# Mutating an antibody Fv against a Vibrio DUF732 domain-containing protein

Target, a DUF732 domain-containing protein from Vibrio: MKKSVTFRLIALALTLFTGTQAMALTVNPPPTTETFIQQARCGGYAAFLAKEANIPQYQDRMFKHIEQAAMTTLALNPDLTEGEAVVTAASEAARQLGWEQANAFHSGNMQTHQKMIMSQYIEQCS

Starting Fv, with heavy and light chains each numbered sequentially: VH: QITLKESGPTLVKPTQTLTLTCTVSGFSLTKSAVHWIRQPPGKALEWLGVILSKGETDYNAAFMSRLTITKDNSKNQVVLTMNNMDPVDTATYYCARAESTDFYFAYWGQGTLVTVSS VL: DIQMTQSPSSLSASVGDRVTITCKASQDISGYVAWYQQKPGKAPKLLIYDASNRATGVPDRFSGSGYGTDFTFTISSLQPEDIATYFCQQSLFVLATFGQGTKLEIK

Co-folded model of the target and the binder:
């Protein structure tokens, strides 16, 4: 049952991105696999902060990072549809979210992990 | 020597837009977040928002509909814009610096009193 | 949103007294609390960070402790120059929240 919350956030991201992708193609660092991984990781960090740290403003940040990662996916793989690119980007962000959830659970100190993720997000993504 | 200094109008009429500038020295805006914090006379501090080193912003939900924070890294300036000012917005406005990995404020501007009245 | 509740709202003490101010967070913030001194007409000054660390140049009479939700700030021997308002702040997240303050007067 709780696993469906992560998929619902990804599905919501899929429905919201179709209208804005054309404008985002003009703004970017070079499209590389490393750029994609960083953008998807930032989506996962923002998702963690929105959900586990209960900071709702980071949900919009998650969507923006997933959109950027989808644009990078399209640039690297021009044969993909916009929907396929969004699913690829959202799936990578969800993997990062799940990784941070597992690390937080095993750390024994949720607050210190939340602060670490916020600091990493600020340093790498914001 | 790290310094921050707030500048802008000291008197604003109700409904007008407030624009304040925080000029920083001794550090780079590309490496540090700058916050805006206000204090109504005789009252507690209210956090307004932050602009982060890469340009993203977070706002206090109570103010986000009328608050914008921007910056110019080359001019060392952070700008607060607050729309639709009201007499209850009369306060001393501070800009403050936190480290990118710390969320406490070791450096503050001297503050500027903004009075909102007819 | 993490609320910080300070007590007392004001207190009066004599030079040399031990002064204690408390701050309670609305949720577990580990040790991520800061304490500030503010004198009339001046900006706040950081005294304590991460619950118990003194900022550079802060006299030894100022100290802090606590973990989780309950935090204490102590002045071990009150001095005349310590007349001020004192604030706590949660520093777990970048979206800062402040306590309402404690006005300290010297009788």
């Amino acid at each position: 049952m709780k696993k469906s919350v992560t998929f619902r956030l990804i599905a919501l991201a899929l429905t919201l991105f179709t209208g804005t992708q054309a404008m985002a193609l003009t703004v970017n660092p070079p499209p590389t696999t490393e750029t994609f991984i960083q953008q998807a990781r930032c989506g996962g960090y923002a998702a963690f902060l929105a959900k586990e740290a209960n900071i709702p403003q980071y949900q919009d940040r998650m969507f923006k990072h997933i959109e950027q990662a989808a644009m990078t996916t399209l640039a690297l793989n021009p044969d993909l549809t916009e929907g396929e690119a969004v699913v690829t980007a959202a799936s990578e962000a969800a993997r990062q979210l799940g990784w941070e959830q597992a690390n937080a659970f095993h750390s024994g100190n949720m607050q210190t992990h939340q602060k670490m993720i916020m600091s990493q997000y600020i340093e790498q993504c914001s | 020597q790290i310094t921050l200094k707030e500048s802008g109008p000291t008197l604003v009429k109700p409904t007008q837009t407030l624009t304040l500038t925080c000029t920083v020295s001794g550090f780079s805006l590309t490496k540090s977040a700058v916050h805006w914090i206000r204090q109504p006379p005789g009252k507690a501090l209210e956090w307004l928002g932050v602009i982060l080193s890469k340009g993203e912003t977070d706002y206090n939900a109570a103010f986000m509909s009328r608050l914008t924070i921007t910056k110019d890294n080359s001019k060392n300036q952070v700008v607060l814009t607050m729309n639709n000012m009201d007499p209850v917005d009369t306060a001393t406005y501070y800009c403050a610096r936190a480290e990118s990995t710390d969320f406490y404020f070791a450096y503050w501007g001297q503050g500027t009193l903004v009075t909102v009245s007819s | 949103d993490i609320q910080m509740t300070q007590s007392p709202s004001s207190l009066s003490a004599s030079v040399g007294d031990r002064v204690t101010i408390t701050c309670k967070a609305s949720q577990d913030i580990s040790g991520y609390v800061a304490w500030y001194q503010q004198k009339p007409g001046k900006a706040p000054k950081l005294l304590i960070y991460d619950a118990s660390n003194r900022a550079t140049g802060v006299p030894d009479r100022f100290s802090g402790s606590g973990y989780g939700t309950d935090f204490t700030f102590t002045i071990s021997s009150l001095q005349p120059e310590d007349i001020a308002t004192y604030f706590c702040q949660q520093s777990l997240f970048v979206l800062a929240t402040f306590g309402q303050g404690t006005k300290l007067e010297i009788k």

All structures and outcomes here were predicted from modeled interfaces, and none was measured.

## Variant 1: K to H at heavy position 54

Heavy K54, in CDR-H2, lay against target Q124 and S126 and shared a backbone hydrogen bond with S126. Mutation to histidine was predicted to be very harmful. The variant could not be placed reliably on the target, so contacts offered no explanation. The starting design remained the template, the best design so far.

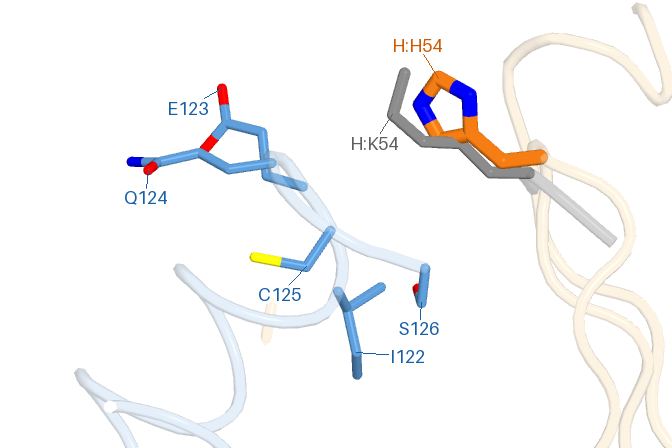
K to H at heavy position 54, overlaid on the template's pose, with the old side chain gray, the new one orange and target I122 through S126 blue. The close-ups each come from a single predicted structure, whose polar contacts are dashed; the description keeps to bonds found in a majority of the models.

## Variant 2: T to G at heavy position 101 and G to K at light position 31

Heavy T101, in CDR-H3, hydrogen-bonded through its backbone to target K115, while light G31, in CDR-L1, had no lasting contact. The double mutant was superior by the score and became the template.

Heavy G101 kept the bond, which needed no side chain, and light K31 found no steady partner. Glycine may have let the loop settle more comfortably, but neither mutation was tested alone.

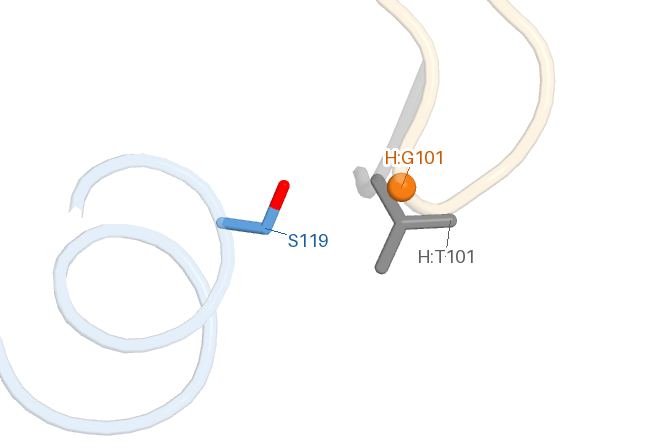
T to G at heavy position 101, with target S119.

## Variant 3: D to N at heavy position 102

Heavy D102, in CDR-H3, formed a salt bridge with target K115. Asparagine, similar in shape but uncharged, was predicted to be harmless without offering a gain, so the template kept aspartate. A hydrogen bond to K115 replaced the salt bridge, suggesting that a neutral polar partner sufficed here.

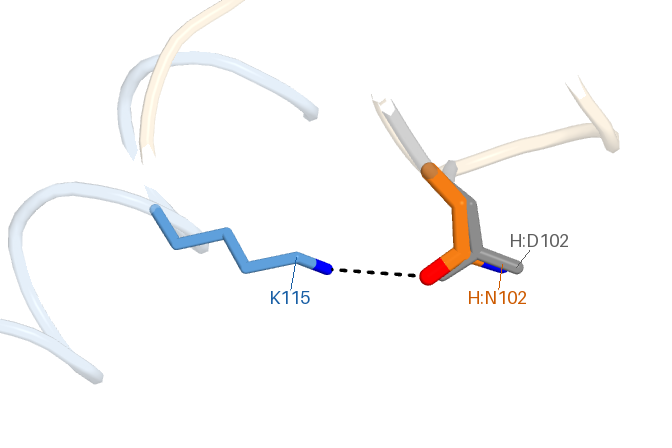
D to N at heavy position 102, beside target K115.

## Variant 4: L to T at light position 95

Light L95, in CDR-L3, rested against target I55. The threonine variant was inferior by the score and was set aside. T95 made no consistent contact, and heavy D58 lost its hydrogen bond and packing with target Y58. Threonine was probably too short and polar to hold this hydrophobic contact.

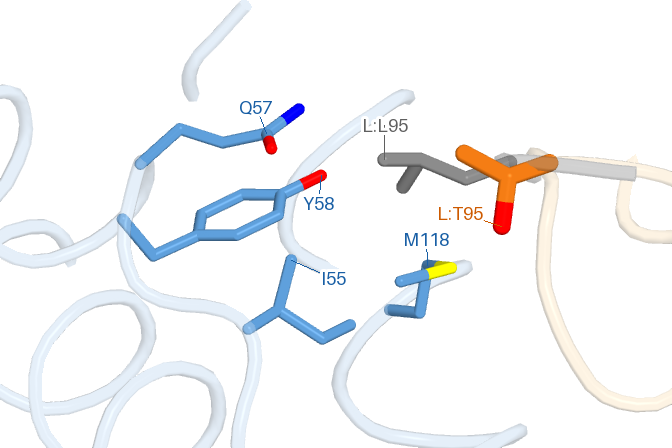
L to T at light position 95, with target I55, Q57, Y58 and M118.

## Variant 5: E to F at heavy position 56

Heavy E56, in CDR-H2, touched target R61 and S126, forming a salt bridge with R61 and a hydrogen bond to target Y121. By the score, phenylalanine was far inferior, and the template stood. Only the S126 contact survived. The likely cost was losing the carboxylate, which could both pair with arginine and accept a hydrogen bond from tyrosine.

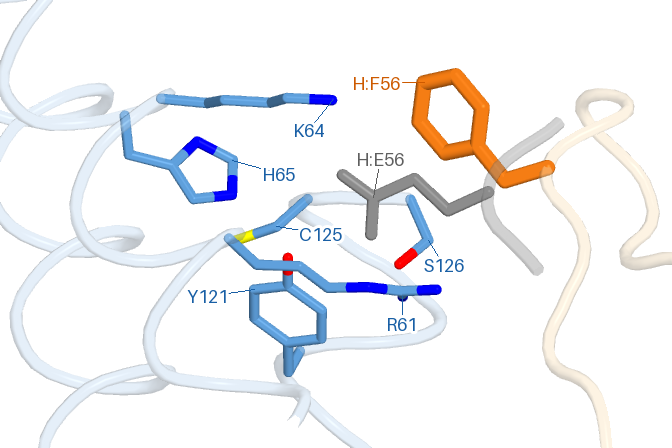
E to F at heavy position 56, with target R61, K64, Y121 and S126.

## Variant 6: F to I at light position 93

Light F93, in CDR-L3, covered a largely hydrophobic patch formed by target A53, I55, Q114 and M118. Isoleucine was predicted to be harmful and was not kept.

It reached only I55, and light V94 lost touch with target I122. New contacts from heavy K54, heavy G55 and light L92 did not compensate. Hydrophobicity alone seemed insufficient without the ring's reach and shape.

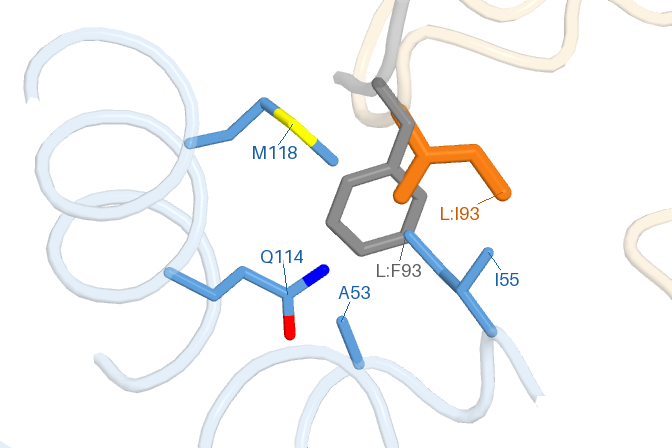
F to I at light position 93, with target A53, I55, Q114 and M118.

## Variant 7: L to N at light position 92

Light L92, also in CDR-L3, leaned on target Q111 and K115. Asparagine was predicted to be strongly harmful, so leucine stayed. No dependable model of the complex emerged, leaving the cause uncertain. Glutamine and lysine do carry hydrocarbon segments beneath their polar tips, which may have suited leucine.

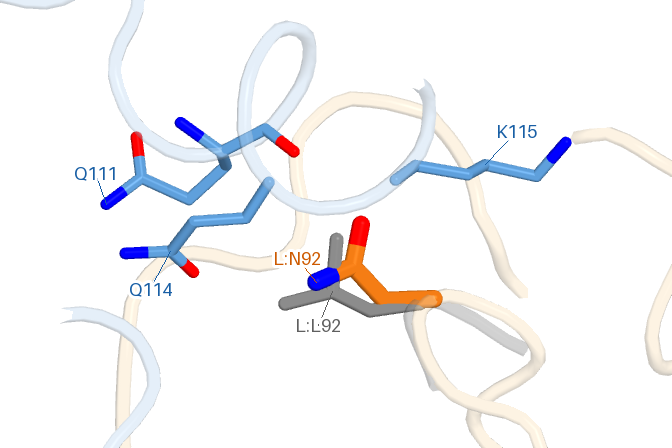
L to N at light position 92, with target Q111, Q114 and K115.

## Variant 8: K to E at heavy position 54

In the current template, heavy K54 touched only target S126. Reversing its charge gave a variant that was far inferior by the score and was dropped.

E54 still touched S126, but heavy E56 lost its salt bridge to target R61 and its hydrogen bond to target Y121. A second negative charge so close to E56 may have disturbed the loop, hurting a neighbor's contacts more than its own.

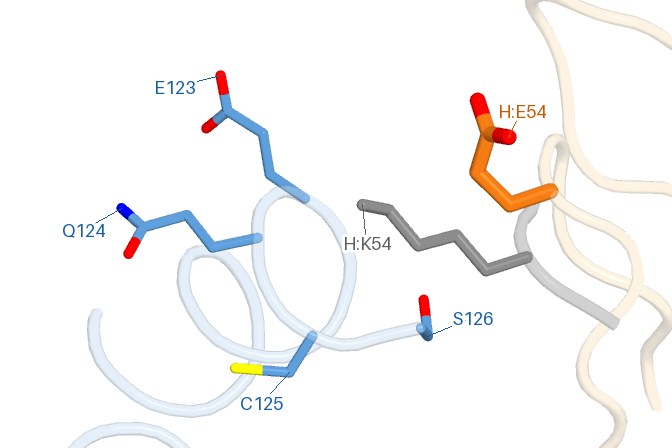
K to E at heavy position 54, with target E123 through S126.

## Variant 9: F to R at light position 93

Arginine replaced the light F93 ring that spanned target A53, I55, Q114 and M118. This mutation was predicted to be severely harmful, and the template was unchanged.

R93 touched I55 and hydrogen-bonded to the A53 backbone, but missed Q114 and M118. Heavy D58 and light L95 also lost packing, although heavy K54 gained a hydrogen bond to target Q124. The new bonds probably could not repay placing a charge against a mostly nonpolar patch.

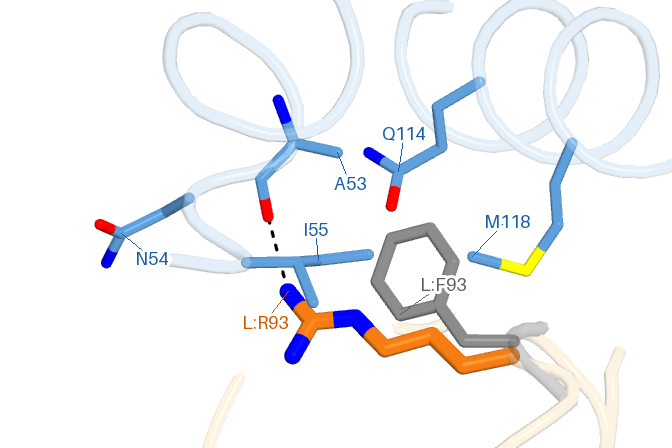
F to R at light position 93, with target A53, I55, Q114 and M118.

## Variant 10: K to G at heavy position 54

Glycine removed the side chain of heavy K54, a residue that had rested on target S126. The mutation was predicted to be helpful and entered the template.

G54 made a backbone hydrogen bond to S126. Since histidine and glutamate had both fared much worse than lysine, this position may have rewarded backbone freedom while accommodating side chains poorly, with flexible lysine the least troublesome.

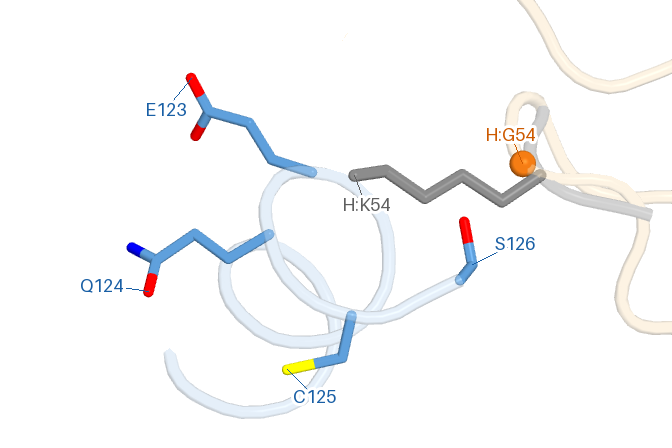
K to G at heavy position 54, with target E123 through S126.

## Variant 11: I to H at light position 29 and F to W at light position 93

Light I29, in CDR-L1, only grazed target Q111, while light F93 covered target A53, I55, Q114 and M118. The pair of mutations was inferior by the score and was not carried forward.

H29 remained marginal, W93 kept every partner except M118, and heavy Y59 lost its backbone hydrogen bond to target Q57. The larger ring may have fitted less well, though histidine could also have unsettled CDR-L1.

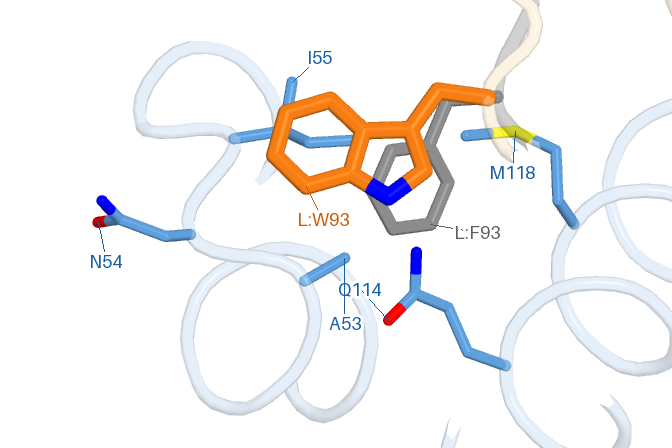
F to W at light position 93, with target A53, I55, Q114 and M118.

## Variant 12: L to V at heavy position 52 and D to H at light position 28

Heavy L52, in CDR-H2, sat against target I122 and S126, and light D28, in CDR-L1, against target Q111. Together the mutations were predicted to be very harmful, and neither was kept. The modeled placement was too uncertain to interpret, and this variant could not apportion the loss between them.

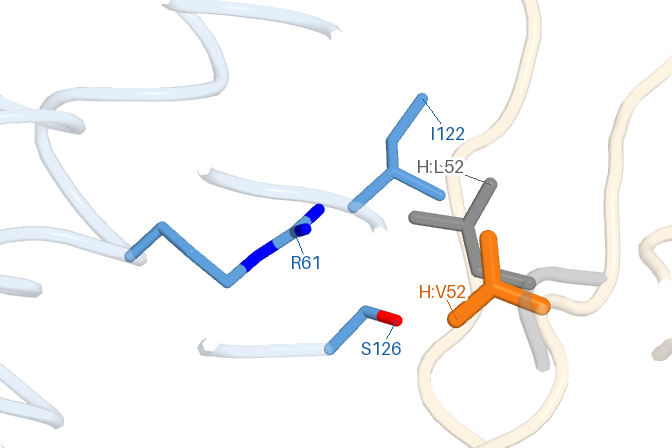
L to V at heavy position 52, overlaid on the template's pose, with target R61, I122 and S126.

## Variant 13: S to P at heavy position 53

Heavy S53, in CDR-H2, made only glancing contact with target I122 and S126. With proline, the variant was superior by the score and became the template. P53 packed against I122. Its nonpolar ring probably suited isoleucine better than a hydroxyl had, and its restricted backbone may have steadied the loop.

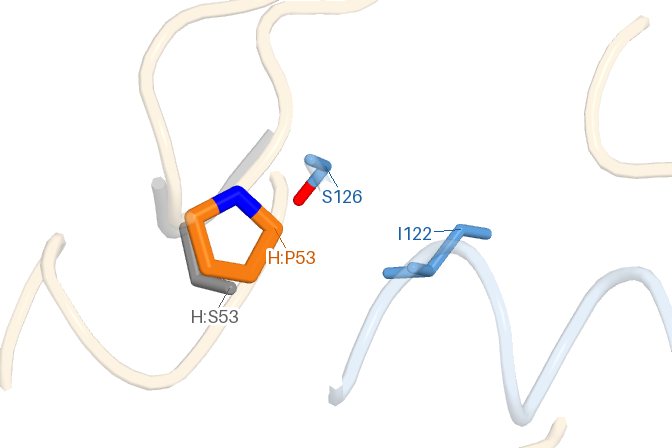
S to P at heavy position 53, with target I122 and S126.

## Variant 14: G to K at heavy position 54 and Y to H at light position 32

Heavy G54 bonded through its backbone to target S126. Light Y32, in CDR-L1, hydrogen-bonded to target T112 and lay against both T112 and K115. The combination was predicted to be harmful, leaving the template as it was.

Heavy K54 touched target Q124, C125 and S126 and retained a backbone bond to S126. Light H32 kept the hydrogen bond and K115 contact but no longer packed against T112. Variant 10 suggested that restoring lysine contributed to the loss despite its extra contacts; histidine's share was unresolved.

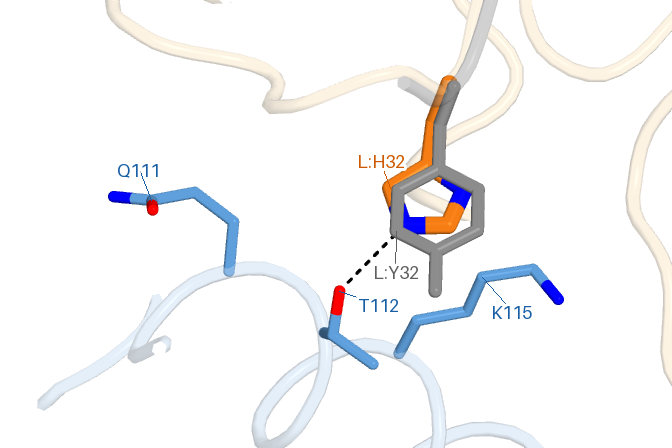
Y to H at light position 32, with target Q111, T112 and K115.

## Variant 15: L to V at heavy position 52

Heavy L52, which contacted target I122 and S126, was now shortened to valine alone. The result was inferior by the score, so leucine remained.

V52 reached only I122. Heavy P53 lost its I122 contact, and heavy G54 and G55 lost their backbone bonds to S126, suggesting that leucine helped seat the whole loop. The penalty was smaller than in variant 12, hinting that light H28 had added harm there, although the templates differed.

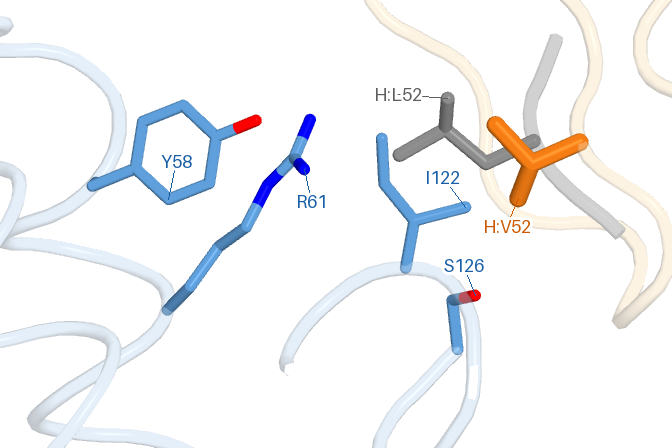
L to V at heavy position 52, with target Y58, R61, I122 and S126.

## The final design and what the predictions favored

Variant 13 was the best overall: VH: QITLKESGPTLVKPTQTLTLTCTVSGFSLTKSAVHWIRQPPGKALEWLGVILPGGETDYNAAFMSRLTITKDNSKNQVVLTMNNMDPVDTATYYCARAESGDFYFAYWGQGTLVTVSS VL: DIQMTQSPSSLSASVGDRVTITCKASQDISKYVAWYQQKPGKAPKLLIYDASNRATGVPDRFSGSGYGTDFTFTISSLQPEDIATYFCQQSLFVLATFGQGTKLEIK

It carried S to P at heavy position 53, K to G at heavy position 54, T to G at heavy position 101 and G to K at light position 31. It was far superior to the start by the score, and its interface was modeled with confidence.

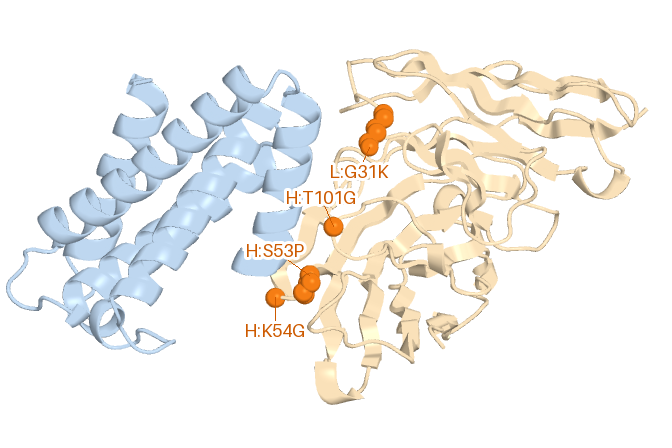
The final complex, with the target pale blue, the binder pale orange and side chains differing from the start as orange spheres.

On the heavy chain, the predictions favored a CDR-H2 fitted to target I122 and S126: leucine at 52, proline at 53 and glycine at 54. They also favored glutamate at 56, which in the final model engaged target R61, K64 and Y121. Heavy position 102 accepted either aspartate or asparagine opposite target K115. Heavy G101 and light K31 were supported only as a pair.

On the light chain, they favored a hydrophobic CDR-L3, with leucine at 92 against target Q111, phenylalanine at 93 across target A53, I55, Q114 and M118, and leucine at 95 against target I55.

They argued against small polar replacements for those light-chain leucines, isoleucine or arginine at light 93, valine at heavy 52, histidine or glutamate at heavy 54, and phenylalanine in place of the acid at heavy 56.